Scientist: The target is a NUDIX hydrolase from a Candidatus Bathyarchaeota archaeon: MSRLYPELPIPGVAAVTVRGREVLLAERGKPPSLGKWGIPGGAVEVGETREEAVVREVFEETNVVVKPVELLTIFDSISRDDVGKVRHHYILFEYLCEYVSGEVLPGTDAPDARWVSIDDLGSVNIMPYTRRFIEMVLTERGLL

The starting design is a 67-residue minibinder: RSFFGKNESQRIFLFFFLFEQIFSVFDIDEEDAIEIFTSNAEEFRKENVSEENMELFDEEEEEFLSQ

In silico complex, binder last:
Amino acid sequence: MSRLYPELPIPGVAAVTVRGREVLLAERGKPPSLGKWGIPGGAVEVGETREEAVVREVFEETNVVVKPVELLTIFDSISRDDVGKVRHHYILFEYLCEYVSGEVLPGTDAPDARWVSIDDLGSVNIMPYTRRFIEMVLTERGLL
Amino acid sequence: RSFFGKNESQRIFLFFFLFEQIFSVFDIDEEDAIEIFTSNAEEFRKENVSEENMELFDEEEEEFLSQ
Repeated sequence: MSRLYPELPIPGVAAVTVRGREVLLAERGKPPSLGKWGIPGGAVEVGETREEAVVREVFEETNVVVKPVELLTIFDSISRDDVGKVRHHYILFEYLCEYVSGEVLPGTDAPDARWVSIDDLGSVNIMPYTRRFIEMVLTERGLL
Repeated sequence: RSFFGKNESQRIFLFFFLFEQIFSVFDIDEEDAIEIFTSNAEEFRKENVSEENMELFDEEEEEFLSQ
């Protein structure tokens, strides 16, 4: 879906979710990176806080209930055309989340979802920079 | 905070990570994704990548776009 020349910035959220020594991953169902694994996320909908959006997106993709516990980073992505008009404008919020409840079950928005042990991250076809980010977060928290 | 962009190598890594995430989170189609990434990579390269790391950045960029 093209979001060229938006009237407003487009906010989105994503979640690194930890349960013990496991991380929650979901399979991409669309290009780019179709079939690779990553962390749940999506656009913030009208009427939601960012935290409500991240809880909703994780649930929709994985059937898991989570609680956001830390905002890890915020990114502004802005590009302009040849005359200086804003062509793309995204704001991305990356959350660390904790498991609350639910058994993982792929939702309608993802082909598959599962808990992956931190010791097995290298054996799963995870989007490569996402894997590095996950490992960095786990290292900072003393789990790696 | 403590791990976000403290040194050049980490800022380069985070640049690629965040674009990997943007394309996933917003379901951006491939043509728009290439345009957005390429435009931002050119600016990032000029402002944030030292001569020492330029070859590494170019190699990472090429690999990123081949996916």

Where does it sit?

Colleague: Its first helix lies across the target's strands, near F75, Y90 and L92, and against a target helix carrying Y129, F133 and M136. The structures and every change in binding are computed, not measured.

Scientist: Is F23V+S39Q bad news for binding? Binder F23 grazes target R28 and P32, and S39 grazes target S79.

Colleague: No, the prediction is neutral. V23 rests on target P32, while Q39 meets S79 and hydrogen-bonds to the R80 backbone, without evident benefit.

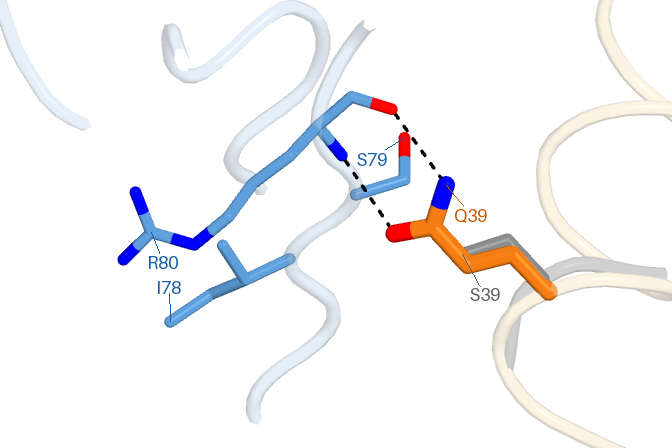
S39Q beside target I78, S79 and R80, with the old side chain gray, the new orange and target residues blue. Each close-up shows one of several predicted models, with close polar atoms joined by dashes; a bond that most other predictions lack is treated as absent in the text.

Scientist: Is F13L+E60S+Q67S likely to be harmful? F13 covers target Y129, R132, F133 and M136, E60 bonds to Y129 and R132, and Q67 to K36.

Colleague: No, it is predicted to be neutral. L13 keeps Y129 and R132, but the serines contribute little contact. New salt bridges, from binder K6 and E63 to target E140 and R132, may compensate.

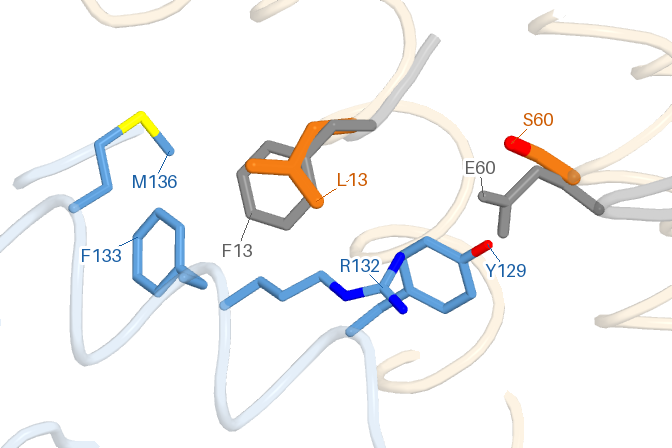
F13L and E60S with target Y129, R132, F133 and M136.

Scientist: Is I28V+D32N an improvement? I28 leans on target Y90, and D32 brushes L4.

Colleague: No, predicted binding is roughly equal. V28 only skims Y90 and N32 stays peripheral, suggesting some tolerance here.

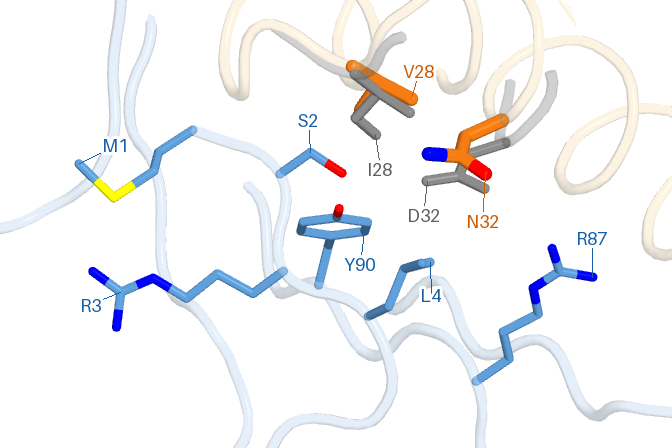
I28V and D32N near target L4, R87 and Y90.

Scientist: Should I expect E20R+F26E+F64L to leave binding intact? E20 hydrogen-bonds to target T130 and the Y129 and T130 backbone. F26 nestles against I10, P11, G12, A43 and Y90, and F64 against Y129.

Colleague: Expect a large loss. The binder shifts, and none of the new residues holds a steady contact. Arginine probably cannot replace a hydrogen-bond acceptor, and glutamate suits a nonpolar pocket poorly, though their effects are inseparable here.

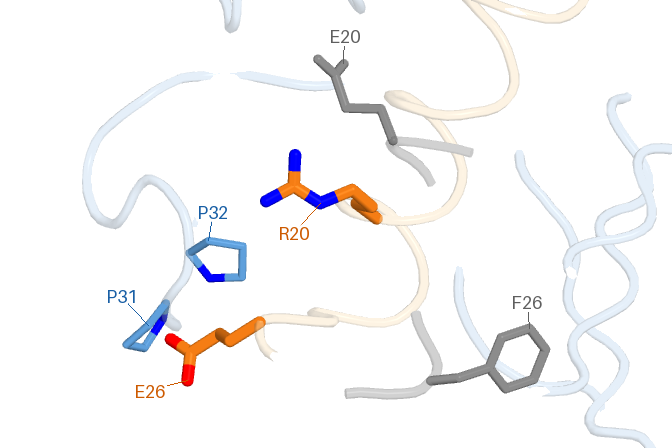
F26E and E20R near target P31 and P32, with the old binder laid onto the new pose.

Scientist: True or false: F19Y+Q67D changes binding very little. F19 skims target S77, and Q67 touches K36 and P128.

Colleague: True, as modelled. Y19 hydrogen-bonds to S77 while D67 loses contact, so the effects may be small or cancel.

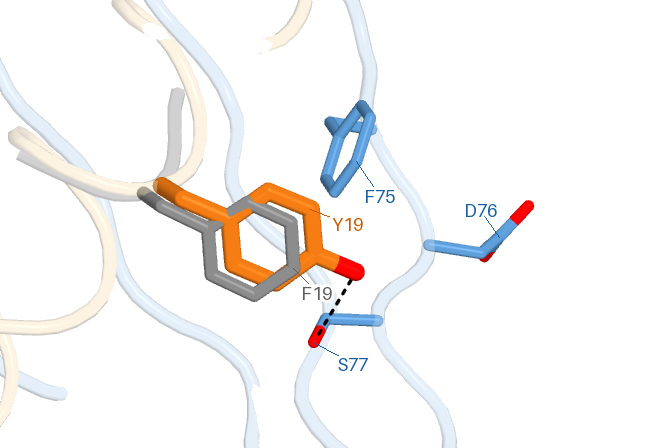
F19Y beside target F75, D76 and S77.

Scientist: Does F23H+I28L spell trouble? F23 lightly touches target R28 and P32, and I28 meets Y90.

Colleague: No, predicted binding hardly moves. H23 sits on P32, and L28, another aliphatic residue, keeps Y90.

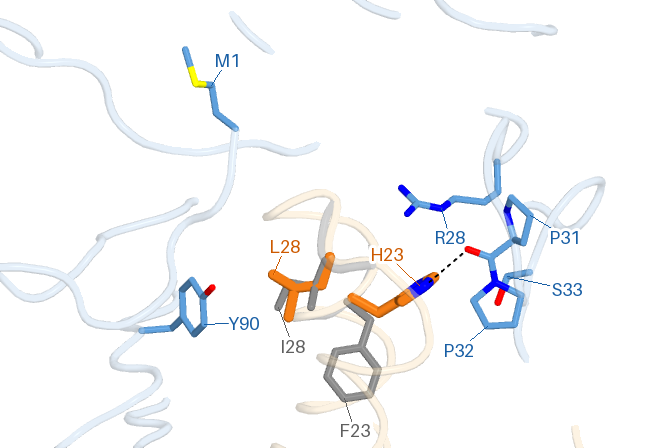
I28L and F23H near target R28, P32 and Y90.

Scientist: Is V25D+I28E+D29K likely to hurt? V25 fits against target G42 and L92, I28 against Y90, and D29 has no lasting partner.

Colleague: Yes, predicted binding falls. E28 hydrogen-bonds to Y90 and K29 stays free, but D25 loses L92 and approaches target E61. Trading nonpolar packing for like-charge repulsion is a plausible cause.

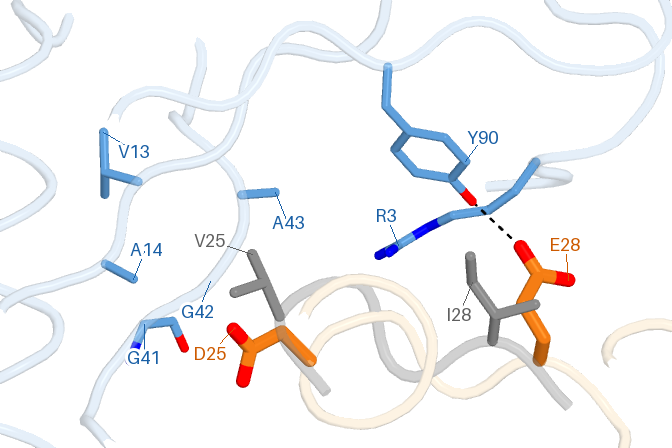
V25D and I28E with target G41, G42, A43 and Y90.

Scientist: Does D32W+N40G beat the best design so far? D32 brushes target L4, and N40 brushes S77 through S79.

Colleague: No, they are predicted to be about level. W32 spreads over target L4, R87 and H88, while G40 loses contact. Extra bulk at this edge brings no net gain.

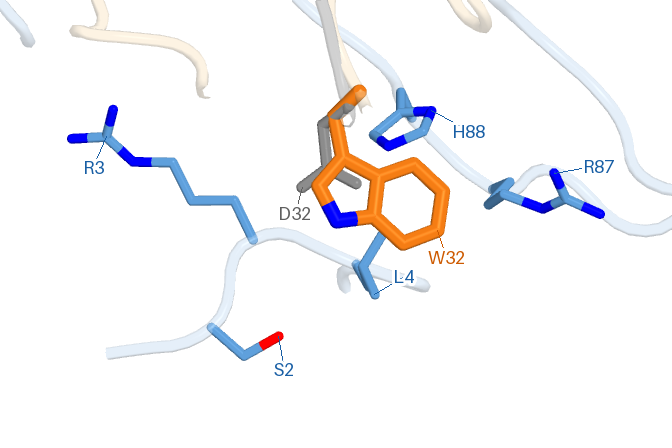
D32W beside target L4, R87 and H88.

Scientist: Would S2F+F19M leave binding intact or change it? S2 has no steady partner, and F19 just reaches target S77.

Colleague: Change it for the better, by prediction, making this the best design so far. F2 settles on target L72, T73, F133 and M136, a patch binder F3 also covered, and M19 meets target F75. Either nonpolar contact could explain it. Binder K6 also pairs with target E140.

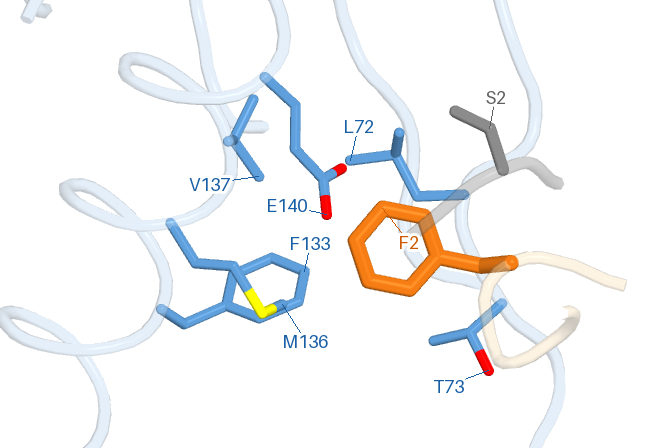
S2F with target L72, T73, F133, M136, V137 and E140, the old binder laid onto the new pose.

Scientist: True or false: on that new design, F16Y+D27H matters very little. F16 lies on target Y129, and D27 forms salt bridges with R28 and K30.

Colleague: False; predicted binding deteriorates. Y16 retains Y129, but H27 only grazes R28 and P32. The lost charge pairing or the added hydroxyl could be responsible.

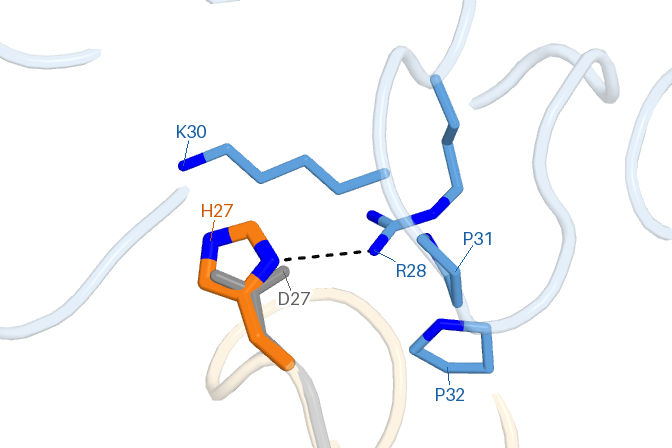
D27H near target R28, K30, P31 and P32.

Scientist: Is F16T+M19L bad news? F16 touches target Y129, and M19 touches F75.

Colleague: Yes, predicted binding suffers badly. Both keep their partners, so those contacts don't explain it. Threonine is smaller and favors helices less, which might unsettle the first helix.

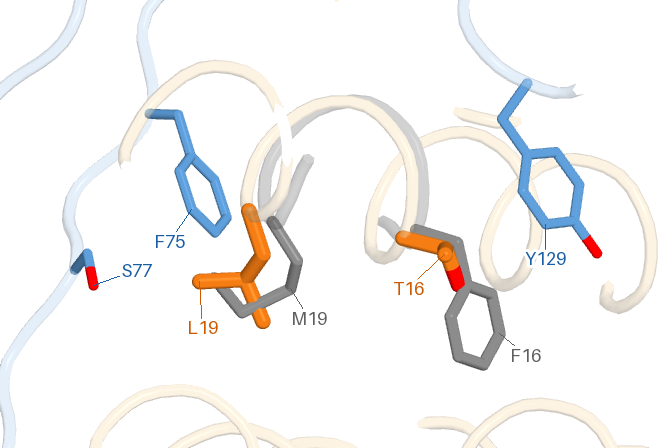
M19L and F16T with target F75, S77 and Y129.

Scientist: Is L18I+Q21N+D27G likely to do harm? L18 rests on target F75. Q21 touches I39 and L92 and hydrogen-bonds to E94 and T130, while D27 pairs with R28 and K30.

Colleague: No, the prediction is neutral. I18 keeps F75, N21 keeps only L92, and G27 gives up the salt bridges. Those polar bonds appear dispensable here, so losing D27's charge may not explain the earlier decline.

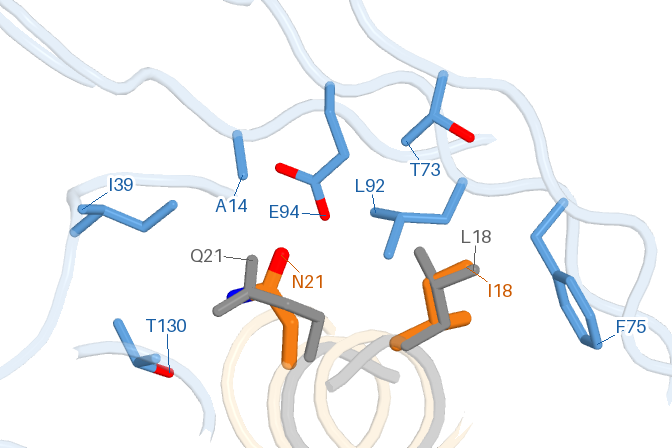
Q21N and L18I with target I39, F75, L92, E94 and T130.

Scientist: Is F13D+F16L+F17L an improvement? All three phenylalanines touch target Y129, with F13 and F17 also reaching F133.

Colleague: No, it is a predicted step backward. D13 forms a salt bridge with target R132, L16 keeps Y129, and L17 reaches Y129 through M136. These probably fail to make up for the lost rings. Every variant replacing F16 has fared worse, though none changes it alone.

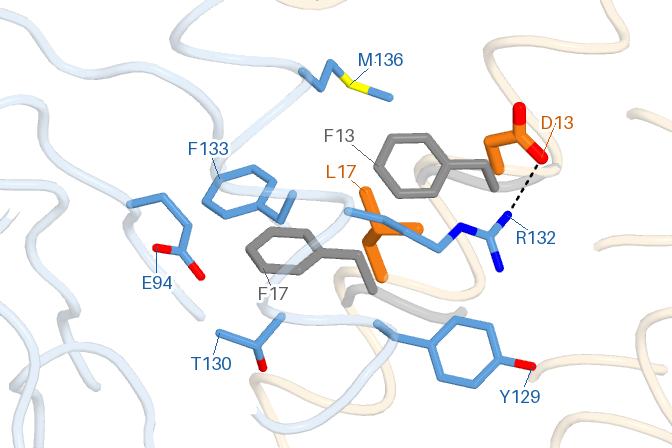
F17L and F13D with target Y129, R132, F133 and M136.

Scientist: Should I expect R1S+K6Q+Q21D to change binding? R1 grazes target L71, K6 pairs with E140, and Q21 hydrogen-bonds to E94 and T130.

Colleague: Yes, predicted binding improves, and this becomes the best design so far. S1 and Q6 hardly touch the target, and D21 keeps L92 but sits near the like-charged E94. Those contacts don't explain the gain. New packing elsewhere, binder F15 on target F75 and F17 on I39, may contribute.

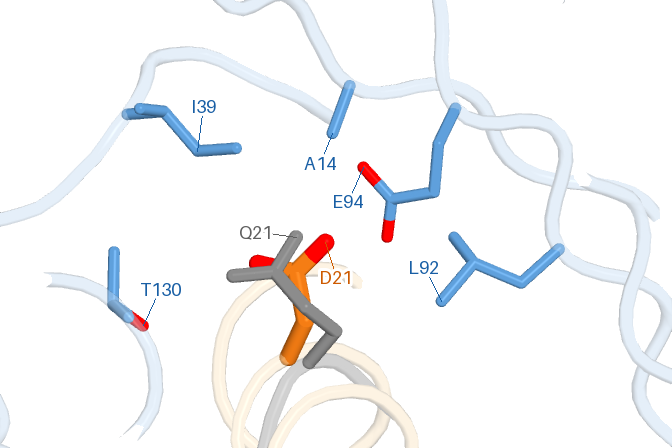
Q21D among target A14, I39, L92, E94 and T130.

Scientist: True or false: added to that, I22Y+S24L+F26V changes little. I22 touches target F75, Y90 and L92, S24 hydrogen-bonds to R28, and F26 fills its pocket by G12.

Colleague: False; predicted binding is far worse, and no reliable binding arrangement emerges. Any explanation is tentative: tyrosine may crowd the strands, leucine lacks serine's hydroxyl, and valine may underfill the pocket.

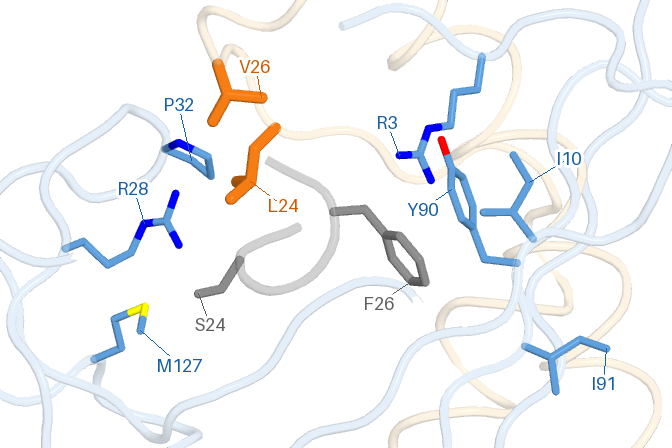
F26V and S24L near target I10, R28, Y90 and M127, with the variant laid onto the earlier design's pose.

Scientist: Is Q6K+E60L bad for binding? Q6 brushes target M136, and E60 hydrogen-bonds to Y129.

Colleague: Yes, predicted binding drops. K6 regains target E140, but L60 only skims P128 and Y129, and binder E20 loses its bond to the Y129 backbone. A variant with serine at 60 was neutral, so losing glutamate alone is an incomplete explanation.

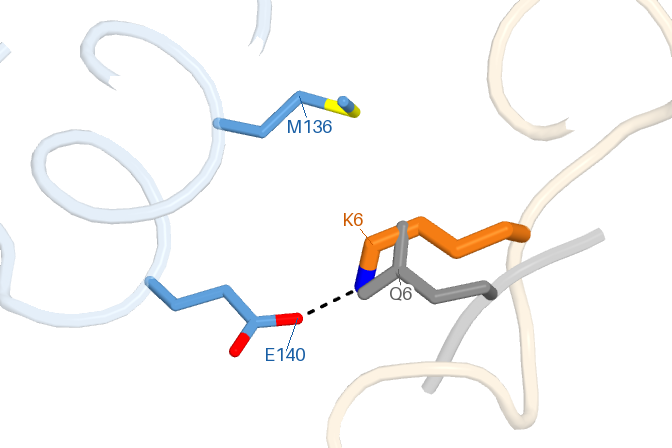
Q6K beside target M136 and E140.

Scientist: Is L18Y+I36V+N40D likely to be harmful? L18 touches target F75 and E94, I36 touches H88, and N40 hydrogen-bonds to S77.

Colleague: Yes, a loss is predicted. Y18 gains a hydrogen bond to target T73, D40 gains one to H88, and V36 keeps H88. However, binder S24 and F26 lose some contacts, so the bulkier tyrosine may be displacing the helix.

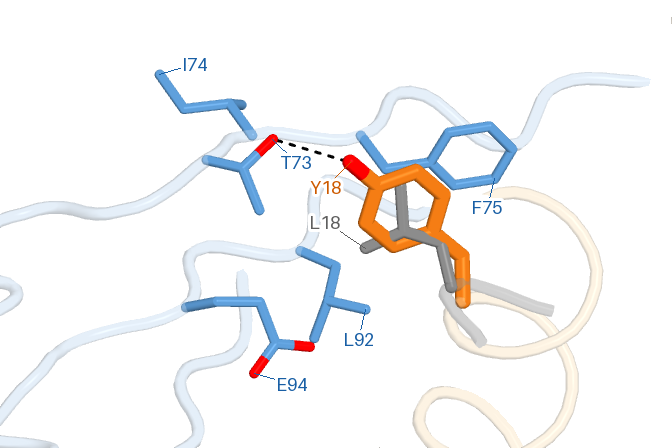
L18Y with target T73, F75, L92 and E94.

Scientist: Does E20Q+F26L+I28V improve on the best design so far? E20 bonds to target Y129 and T130, F26 occupies its pocket, and I28 meets Y90.

Colleague: No, predicted binding is weaker. Q20 preserves the hydrogen bonds and V28 keeps Y90, but L26 no longer reaches target I10 and P11. Since a variant with I28V was neutral earlier, the smaller pocket residue or the lost charge at 20 seems likelier to blame.

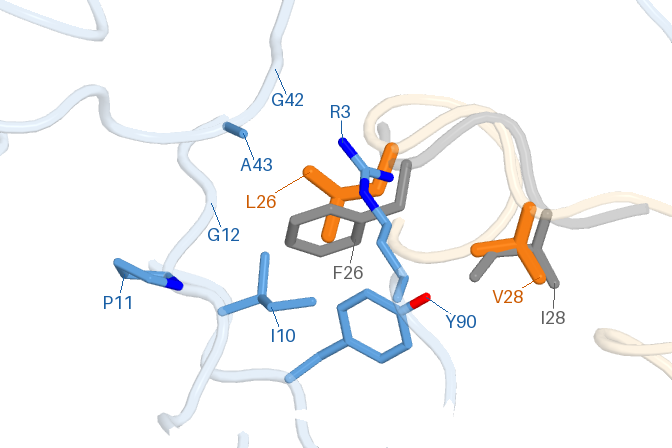
F26L and I28V with target I10, P11, G12, A43 and Y90.

Scientist: Which design comes out best overall?

Colleague: The one carrying R1S+S2F+K6Q+F19M+Q21D, predicted to bind far better than the start, with a confidently modelled interface: SFFFGQNESQRIFLFFFLMEDIFSVFDIDEEDAIEIFTSNAEEFRKENVSEENMELFDEEEEEFLSQ

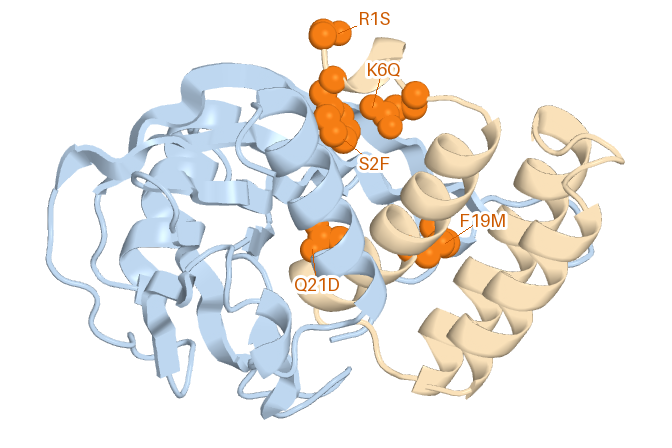
The final complex, with the target pale blue, the binder pale orange and side chains that differ from the start as orange spheres.

Scientist: What does this target want from a binder?

Colleague: The predictions favor broad nonpolar coverage, although replacements came in groups, so individual preferences are inferred. Binder F2 covers the target's L72 and F133 patch, F16 and F17 meet Y129, and F26 fills the pocket by G12. Aliphatic side chains suit 18, 22, 25 and 28 along the target's strands, with methionine at 19 against F75. For polar contacts, the predictions favor glutamate at 20, facing the target's Y129 and T130 backbone, and keeping serine at 24 beside R28. Binder positions 23, 32, 39 and 67 look tolerant.

They argue against replacing F16 or F26, putting arginine at 20, or placing an acid at 25 near target E61. Extra hydrogen bonds and salt bridges do not reliably improve predicted binding, so keeping the nonpolar fit comes first.